Binder variants against 6-carboxy-5,6,7,8-tetrahydropterin synthase

The target was 6-carboxy-5,6,7,8-tetrahydropterin synthase from Candidatus Hadarchaeia, possibly a single domain of it.

Target sequence: MLIEFTKGLGFSASHFIIGHKKCEHLHGHNWRVGVTVEGEPDERGLVVDFFDLESFLKSLCDSYDHRLLLPENNSSLKRLLEGESTRISVHGREFEFPSEDVVWLPVVNTTVEEFARVIADEMLRNLLPYPNVRRITVWVEESPGQSATEKRQVKA

Starting minibinder sequence: MSVAGYLSMLLKLARKVLRILKKLKGPNARYGRYFVRNFIAFAHKVKSKEDYRMMIETLEETEVKAKAAQ

In silico complex, binder last:
């Protein structure tokens, strides 16, 4: 049996897209995130407890909320100093932030596509204890009409 | 190894990783603590050895990252 479940949450975060003319300047969005879970219902008729699913997604969104998101795997980004402050250089431009305001993501660029991938990977890991979940779909919206979708197979 | 053996190994590793994460600051460490606590809370629901193995591998990766952040 396939049960579709969707919940929308989000976070306010700043970023830039390295190598993009306009989006290379520091800016931000109110990102929106949703997830759909497919699997077999348990003896209570639930694929996953709704409060657990909301809690997983909210905890992840809260970790990005009110932060600067930086791409850990970008070859043009140089880390000049890391301690209480994070200083970086991108194409000759230097930035410095309190380290507590920065979240590094395992991505080559902080695009909506990469956010969908990272969030899907983390949701998959949170759902590993759930034997009846088979597939998830994560949706991320940068702004109205600008979104990315990522699917993951949890179990075959 | 038995399912009980995997459960015991999972919980021992999870508690070790949580201890490391409790000494760290910032949003990644806070999320990491939540994530590991979730594994501890739901470990008894896991039914297959392969799922235990995947969770243990995930915790091992988390341990490596947490130690690097110390």
């Amino acid at each position: 049996m396939l049960i579709e479940f969707t919940k929308g949450l989000g976070f306010s975060a700043s970023h830039f897209i390295i190598g993009h003319k306009k989006c290379e300047h520091l800016h931000g969005h109110n990102w929106r995130v949703g997830v759909t879970v497919e699997g077999e219902p348990d003896e209570r008729g639930l694929v996953v407890d709704f409060f657990d699913l909301e809690s997983f997604l909210k905890s992840l969104c809260d970790s990005y909320d009110h932060r600067l998101l930086l791409p850990e795997n970008n070859s043009s980004l140089k880390r000049l100093l890391e301690g209480e402050s994070t200083r970086i250089s991108v194409h000759g431009r230097e930035f410095e932030f309190p380290s507590e305001d920065v979240v590094w993501l395992p991505v080559v660029n902080t695009t909506v596509e990469e956010f969908a991938r990272v969030i899907a990977d983390e949701m998959l890991r949170n759902l590993l204890p759930y034997p009846n979940v088979r597939r998830i779909t994560v949706w991320v919206e940068e702004s109205p009409g600008q979104s990315a979708t990522e699917k993951r197979q949890v179990k075959a | 190894m038995s399912v009980a053996g995997y459960l015991s190994m999972l919980l021992k590793l999870a508690r070790k990783v949580l201890r490391i994460l409790k000494k760290l600051k910032g949003p990644n460490a806070r999320y990491g603590r939540y994530f590991v606590r979730n594994f501890i809370a739901f470990a008894h629901k896991v039914k297959s050895k392969e799922d235990y193995r995947m969770m243990i591998e995930t915790l091992e990766e988390t341990e490596v990252k947490a130690k690097a952040a110390q």

All structures and binding outcomes here were predicted by computation, and none was measured.

Round 1 changed the binder's Phe42 to Asn and Asp51 to Arg. The pair scored far above the starting design and became the current lead. Asp51, on helix 3, had formed a salt bridge with target Lys155. Arginine instead hydrogen-bonded to the backbone of target Leu128, Tyr130, Val133 and Lys155 and lay against Pro131 and Val154. On helix 2, Asn42 kept contact with target Pro129 but not Tyr130. Arginine's reach and hydrogen-bond donors suit exposed backbone carbonyls, a plausible source of the gain, though neither substitution was tested alone.

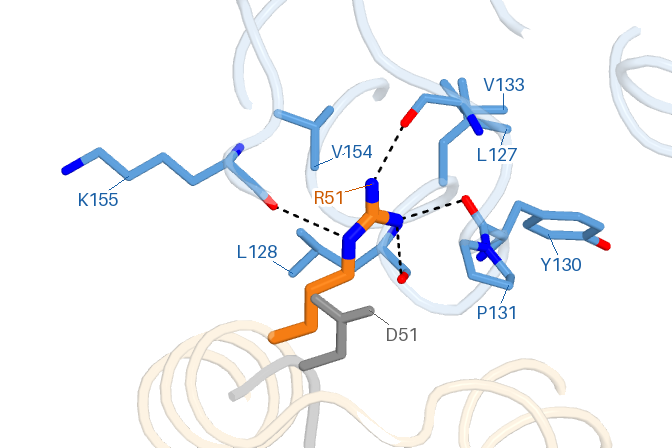
Asp51 to Arg near target Leu128, Tyr130, Val133 and Lys155, with the old side chain gray, the new one orange and target residues blue. Only one of the repeated predictions is pictured each time, with dashes for its possible hydrogen bonds; the text counts only contacts that most of the models share.

In round 2, Tyr31 to Lys and Phe39 to Glu, both on helix 2, were predicted to diminish binding. Lys31 formed a salt bridge with target Glu122 but gave up tyrosine's hydrogen bond to Asn126 and its contact with Ser59. Glu39 only grazed target Arg125 and Pro129, where phenylalanine had rested. Complementary charges apparently could not replace the rings.

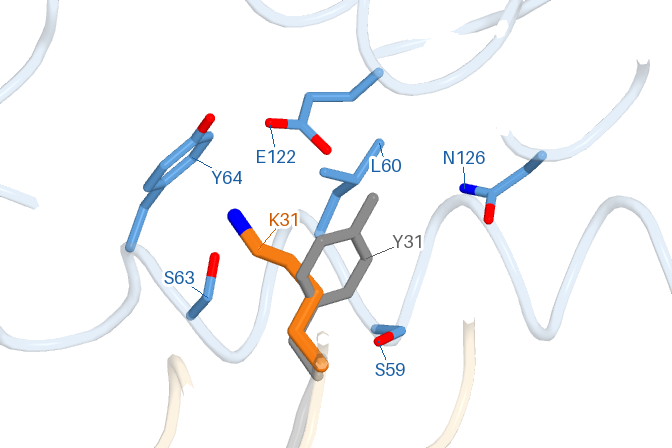
Tyr31 to Lys beside target Leu60, Glu122 and Asn126.

Round 3 combined Asn42 to Asp with Met55 to Arg and was strongly disfavored by the calculation. No reliable binding arrangement emerged, so the new contacts were unknown. Met55, on helix 3, had covered target Leu128 and Pro129, and a charged group may have been a poor match for that nonpolar patch.

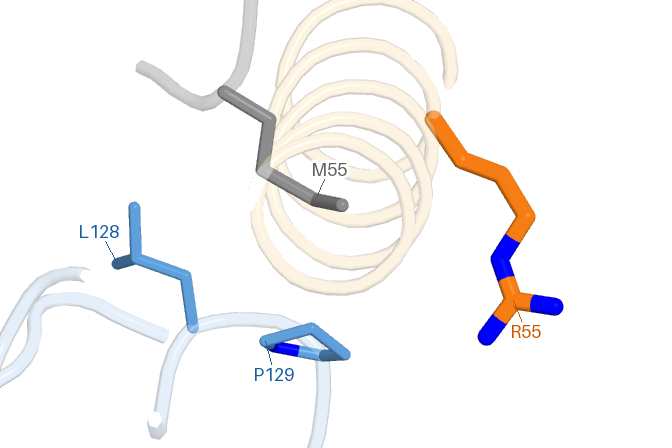
Met55 to Arg, overlaid on the earlier pose, with target Leu128 and Pro129.

Round 4 tried Tyr31 to Ile and Tyr34 to Leu, which scored about level with the current lead and were not kept. Ile31 lay against target Ser59, Leu60 and Ser63 without tyrosine's hydrogen bonds, while Leu34, a turn along helix 2, retained target Phe56 but not Ser55 or Ser59. Elsewhere, binder Glu61 lost its salt bridge to target Arg125, and binder Asn38 gained a hydrogen bond to target Tyr130. Gains and losses may have cancelled.

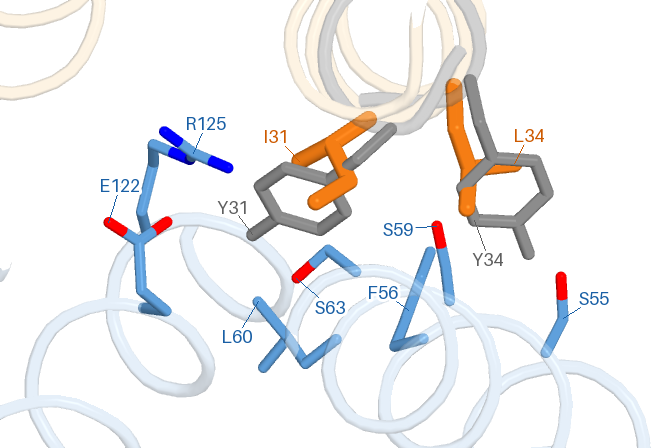
Tyr31 to Ile and Tyr34 to Leu along target Phe56, Ser59, Leu60 and Ser63.

For Ser48 to Met in round 5, the predicted effect was strongly negative. Ser48 sat in the loop between binder helices 2 and 3, just brushing target Ala156, and the variant could not be placed with confidence. So slight a contact did not explain the result, although the loop's shape may depend on a small polar residue.

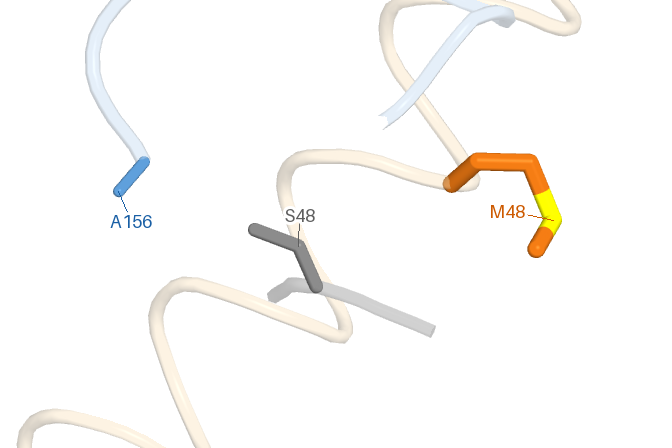
Ser48 to Met, superimposed on the earlier pose, near target Ala156.

Round 6, Phe35 to Ser with Glu50 to Leu, scored far below the current lead. The model gave no dependable complex. Phe35, on helix 2, had leaned on target Arg125 and Asn126, whereas Glu50, on helix 3, had hardly reached target Lys155 and Ala156. Losing the ring was a possible cause, inseparable here from placing a hydrophobic residue at the rim.

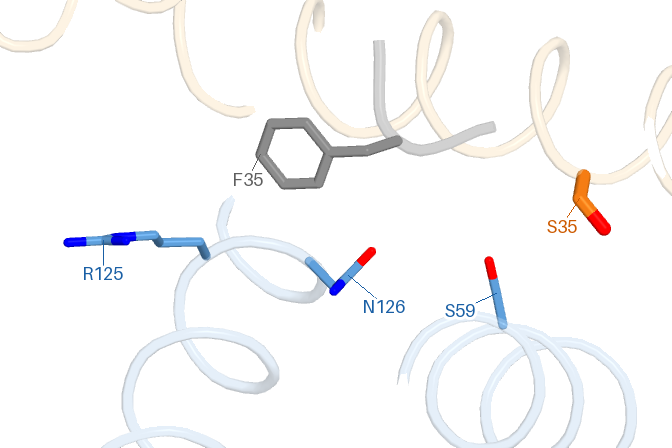
Phe35 to Ser, overlaid on the earlier pose, with target Arg125 and Asn126.

Round 7 made the single substitution Asn28 to Gln, which was predicted to boost binding and joined the current lead. Asn28, early in helix 2, had only skimmed target Val103. Glutamine settled against that valine and hydrogen-bonded to the backbone and side chain of target Ser63, which binder Tyr31 now also touched. The extra methylene probably brought the amide within reach.

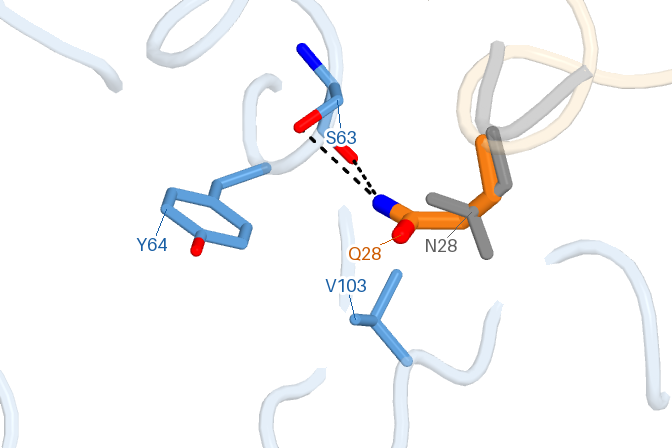
Asn28 to Gln beside target Ser63, Tyr64 and Val103.

Round 8 paired Tyr34 to Gly with Phe39 to Tyr. The calculation favored the pair, and both were carried forward. Tyr39 preserved the ring's contacts with target Arg125 and Pro129 and added a hydrogen bond to the Arg125 backbone. Gly34 gave up contact with target Ser55, Phe56 and Ser59, and binder Gln28 lost its hold on target Val103 and the Ser63 side chain. The new hydroxyl may have outweighed these losses, but its contribution was not isolated.

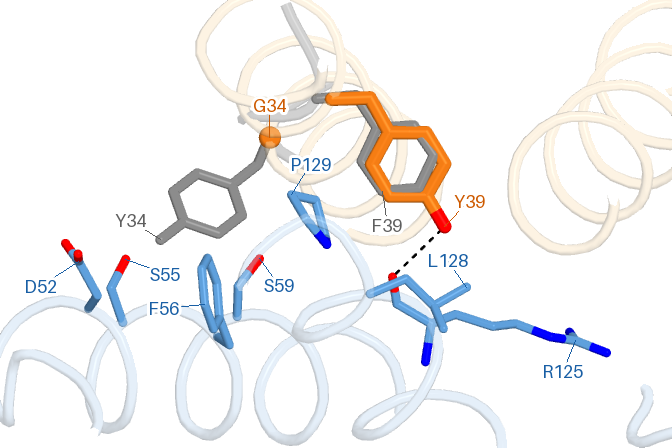
Phe39 to Tyr and Tyr34 to Gly with target Ser55, Phe56, Ser59, Arg125 and Pro129.

In round 9, Arg30 to Asp and Lys45 to Ile left predicted binding about the same and were not adopted. Near opposite ends of helix 2, residue 30 still barely reached target Ser59 and residue 45 still rested on target Pro131. Charge seemed to matter little at either position, with isoleucine presumably standing in for lysine's hydrocarbon stem.

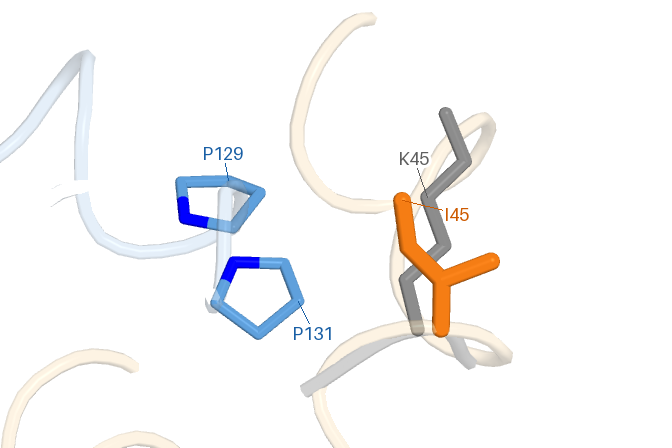
Lys45 to Ile near target Pro129 and Pro131.

Round 10 changed Tyr31 to Ser and scored far below the current lead. Tyrosine had bridged two helical stretches of the target, touching Ser59, Leu60 and Glu122 and hydrogen-bonding to Glu122 and Asn126. Serine managed only a hydrogen bond to target Ser59. A hydroxyl was apparently insufficient without a ring to fill the space and carry it across.

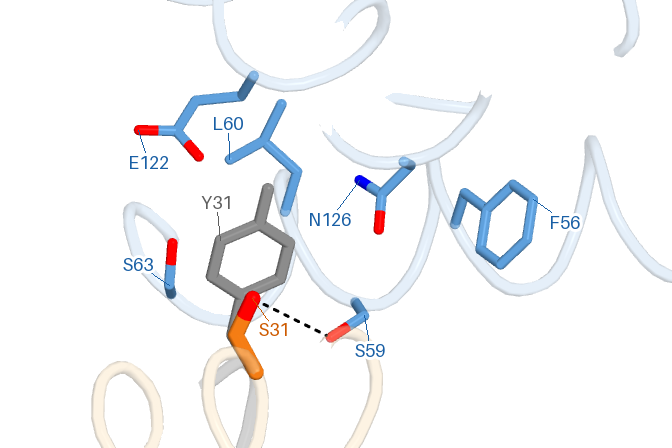
Tyr31 to Ser among target Ser59, Leu60, Glu122 and Asn126.

Tyr39 to Arg, in round 11, had a negative predicted effect. Arginine kept the hydrogen bond to the backbone of target Arg125 but lost the close packing with that residue and Pro129. This suggested that the ring mattered in its own right, and a positive charge beside a target arginine may have added to the cost.

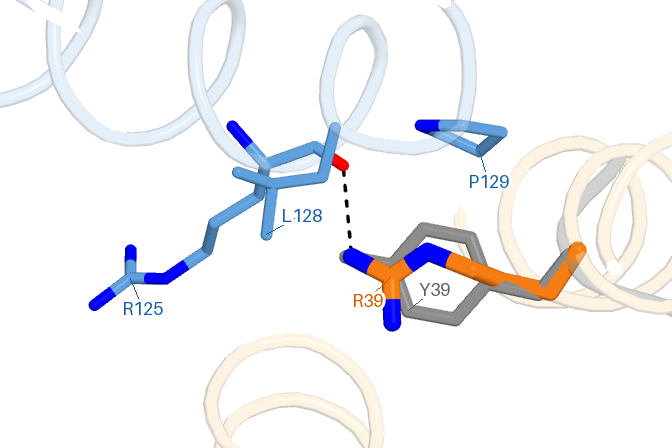
Tyr39 to Arg beside target Arg125, Leu128 and Pro129.

Round 12 introduced Asn38 to Met and Lys45 to Ala, and the calculation disfavored them. In the middle of helix 2, Met38 still met target Phe56 but could not reproduce asparagine's hydrogen bonds to target Tyr130 and the Asn126 backbone. Ala45 scarcely reached target Pro131. Either the missing amide or the shortened side chain could have been responsible.

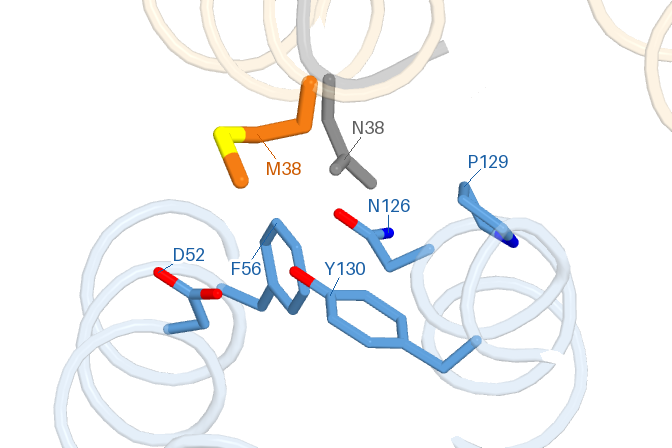
Asn38 to Met near target Phe56, Asn126 and Tyr130.

In round 13, Arg51 to Val and Met55 to Val were predicted to diminish binding greatly. Both valines touched only target Leu128. Arginine's hydrogen bonds to the backbone of target Leu128, Tyr130 and Val133 disappeared, as did methionine's contact with Pro129. Short, branched side chains seemed unable to reach the target loop from helix 3.

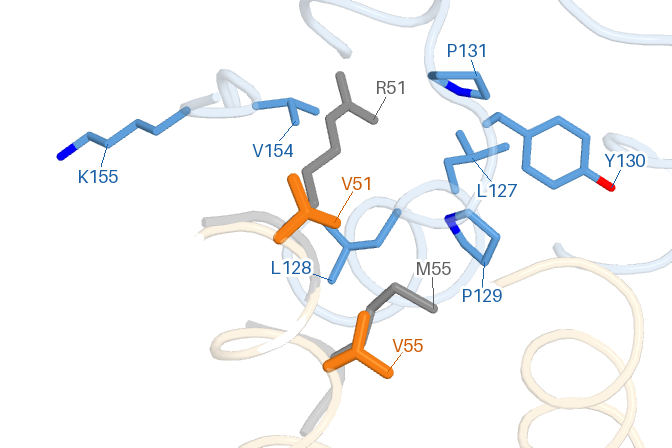
Arg51 to Val and Met55 to Val with target Leu128, Pro129, Tyr130 and Pro131.

Round 14 tested Tyr31 to Trp, which scored below the current lead. The indole spread farther, reaching target Phe56, and kept a hydrogen bond to Glu122, but it touched Asn126 without bonding to it. Tyrosine's hydroxyl geometry probably suited this site better than extra aromatic surface did.

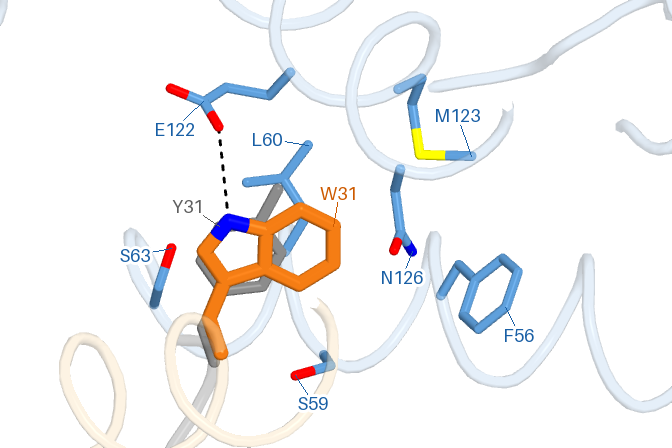
Tyr31 to Trp among target Phe56, Leu60, Glu122 and Asn126.

Round 15, Tyr39 to Trp, was disfavored by the calculation. Tryptophan made the same kinds of contact with target Arg125 and Pro129, but nearby, binder Met55 lost target Pro129 and binder Thr58 lost target Arg125. Binder Tyr31 also loosened against target Glu122. The larger ring may have held its neighbors off the surface, despite contacts regained by binder Pro27 and Gln28.

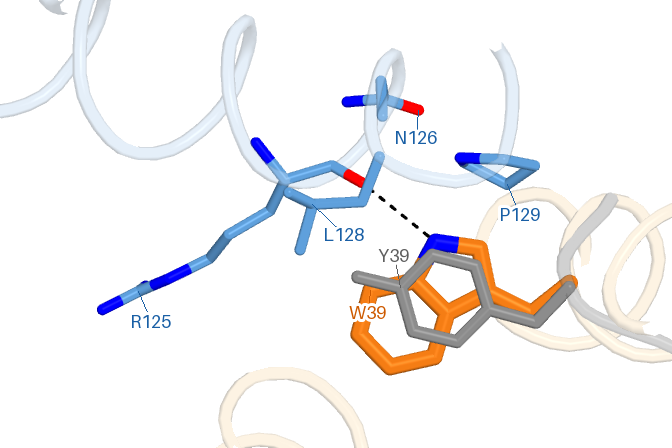
Tyr39 to Trp beside target Arg125, Leu128 and Pro129.

With Gly34 to Leu and Thr58 to Val in round 16, the predicted effect was roughly neutral, and the current lead stayed. Leu34 reached target Ser55 and Phe56, where glycine had made no steady contact, while Val58 on helix 3 met target Arg125 as threonine had. Filling the space at position 34 appeared to offer little.

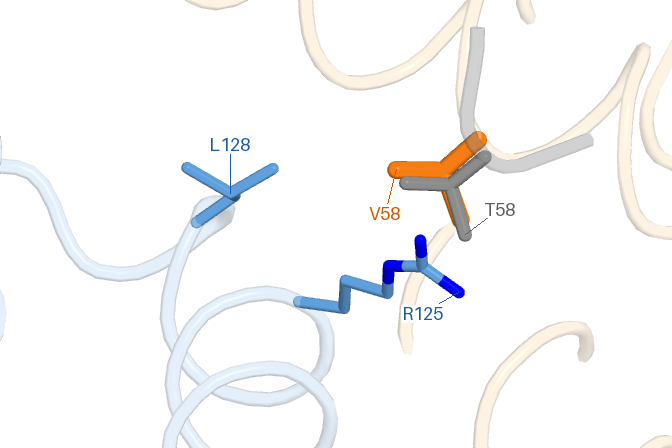
Thr58 to Val near target Arg125 and Leu128.

Round 17 combined Asn38 to Val with Arg51 to Trp and scored far below the current lead. The binder's placement was too uncertain to assign contacts. Both original residues had hydrogen-bonded to the target backbone between Asn126 and Val133, a network that valine and a rigid indole were unlikely to rebuild.

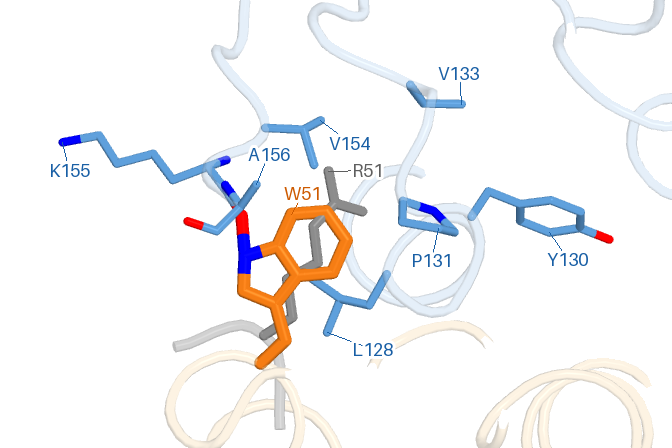
Arg51 to Trp with target Leu128, Tyr130, Val133 and Val154.

In round 18, Lys45 to Ile and Arg51 to Phe had a strongly negative predicted effect. The binder shifted, neither new residue held a steady contact, and binder Tyr39 no longer rested on target Arg125. Since Ile45 had been tolerated in round 9, the likelier cause was phenylalanine's inability to donate arginine's hydrogen bonds.

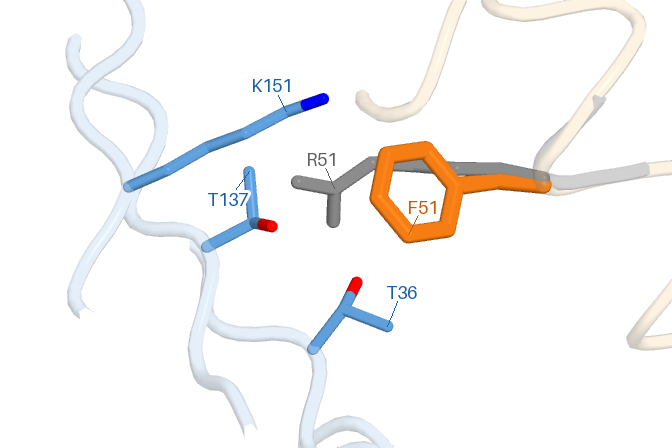
Arg51 to Phe, with the old binder overlaid on the new pose, near target Thr36, Thr137 and Lys151.

Round 19 changed Asn42 to Ile and Met55 to Arg, and was predicted to diminish binding sharply. Ile42 sat more closely against target Pro129 and Tyr130 than asparagine had, but Arg55 lost target Leu128 and the binder moved. Binder Asn38 also lost its hydrogen bond to the target Asn126 backbone. Together with round 3, this pointed to a poor fit for arginine at position 55, although position 42 changed both times.

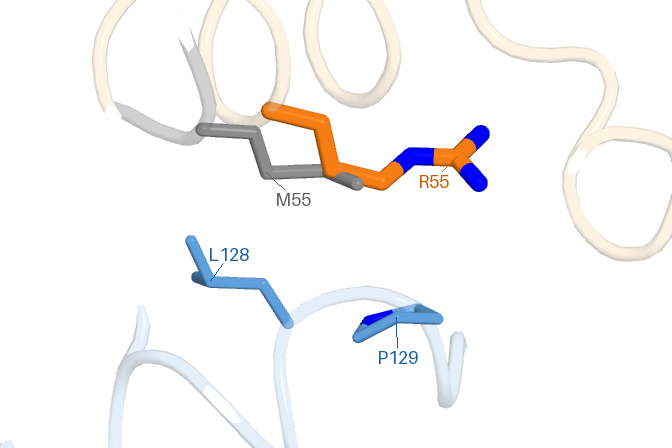
Met55 to Arg beside target Leu128 and Pro129.

The best design overall was the lead from round 8, which scored far above the start and had a confidently predicted interface. It carried Asn28 to Gln, Tyr34 to Gly, Phe39 to Tyr, Phe42 to Asn and Asp51 to Arg.

Final sequence: MSVAGYLSMLLKLARKVLRILKKLKGPQARYGRGFVRNYIANAHKVKSKERYRMMIETLEETEVKAKAAQ

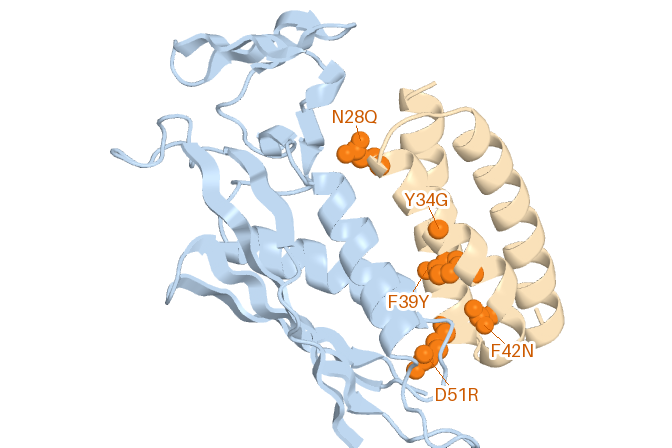
The whole final complex, with the target pale blue, the binder pale orange and side chains that differ from the start as orange spheres.

The predictions favored a binder that hydrogen-bonded to the target backbone from Arg125 to Val133 while covering the nonpolar side chains of Leu128, Pro129 and Pro131. On binder helix 3, that meant arginine at 51 as a long donor and a flexible hydrophobic methionine at 55. On helix 2, it meant an amide at 38 directed toward target Asn126 and Tyr130. These preferences were inferred from paired substitutions. Single substitutions gave firmer support for tyrosine at binder 31, spanning target Leu60, Glu122 and Asn126, for tyrosine at binder 39, combining ring contact with a backbone hydrogen bond, and for glutamine at binder 28, reaching target Ser63.

Binder positions 30, 34, 45 and 58 appeared more tolerant, and added contact alone did not reliably improve predicted binding. The calculation disfavored tryptophan in place of the tyrosines at 31 and 39, serine at 31 and methionine at loop position 48. It also disfavored variants that placed a charge at 31, 39 or 55, put hydrophobic residues at 38 or 51, or replaced Phe35 and Glu50 together.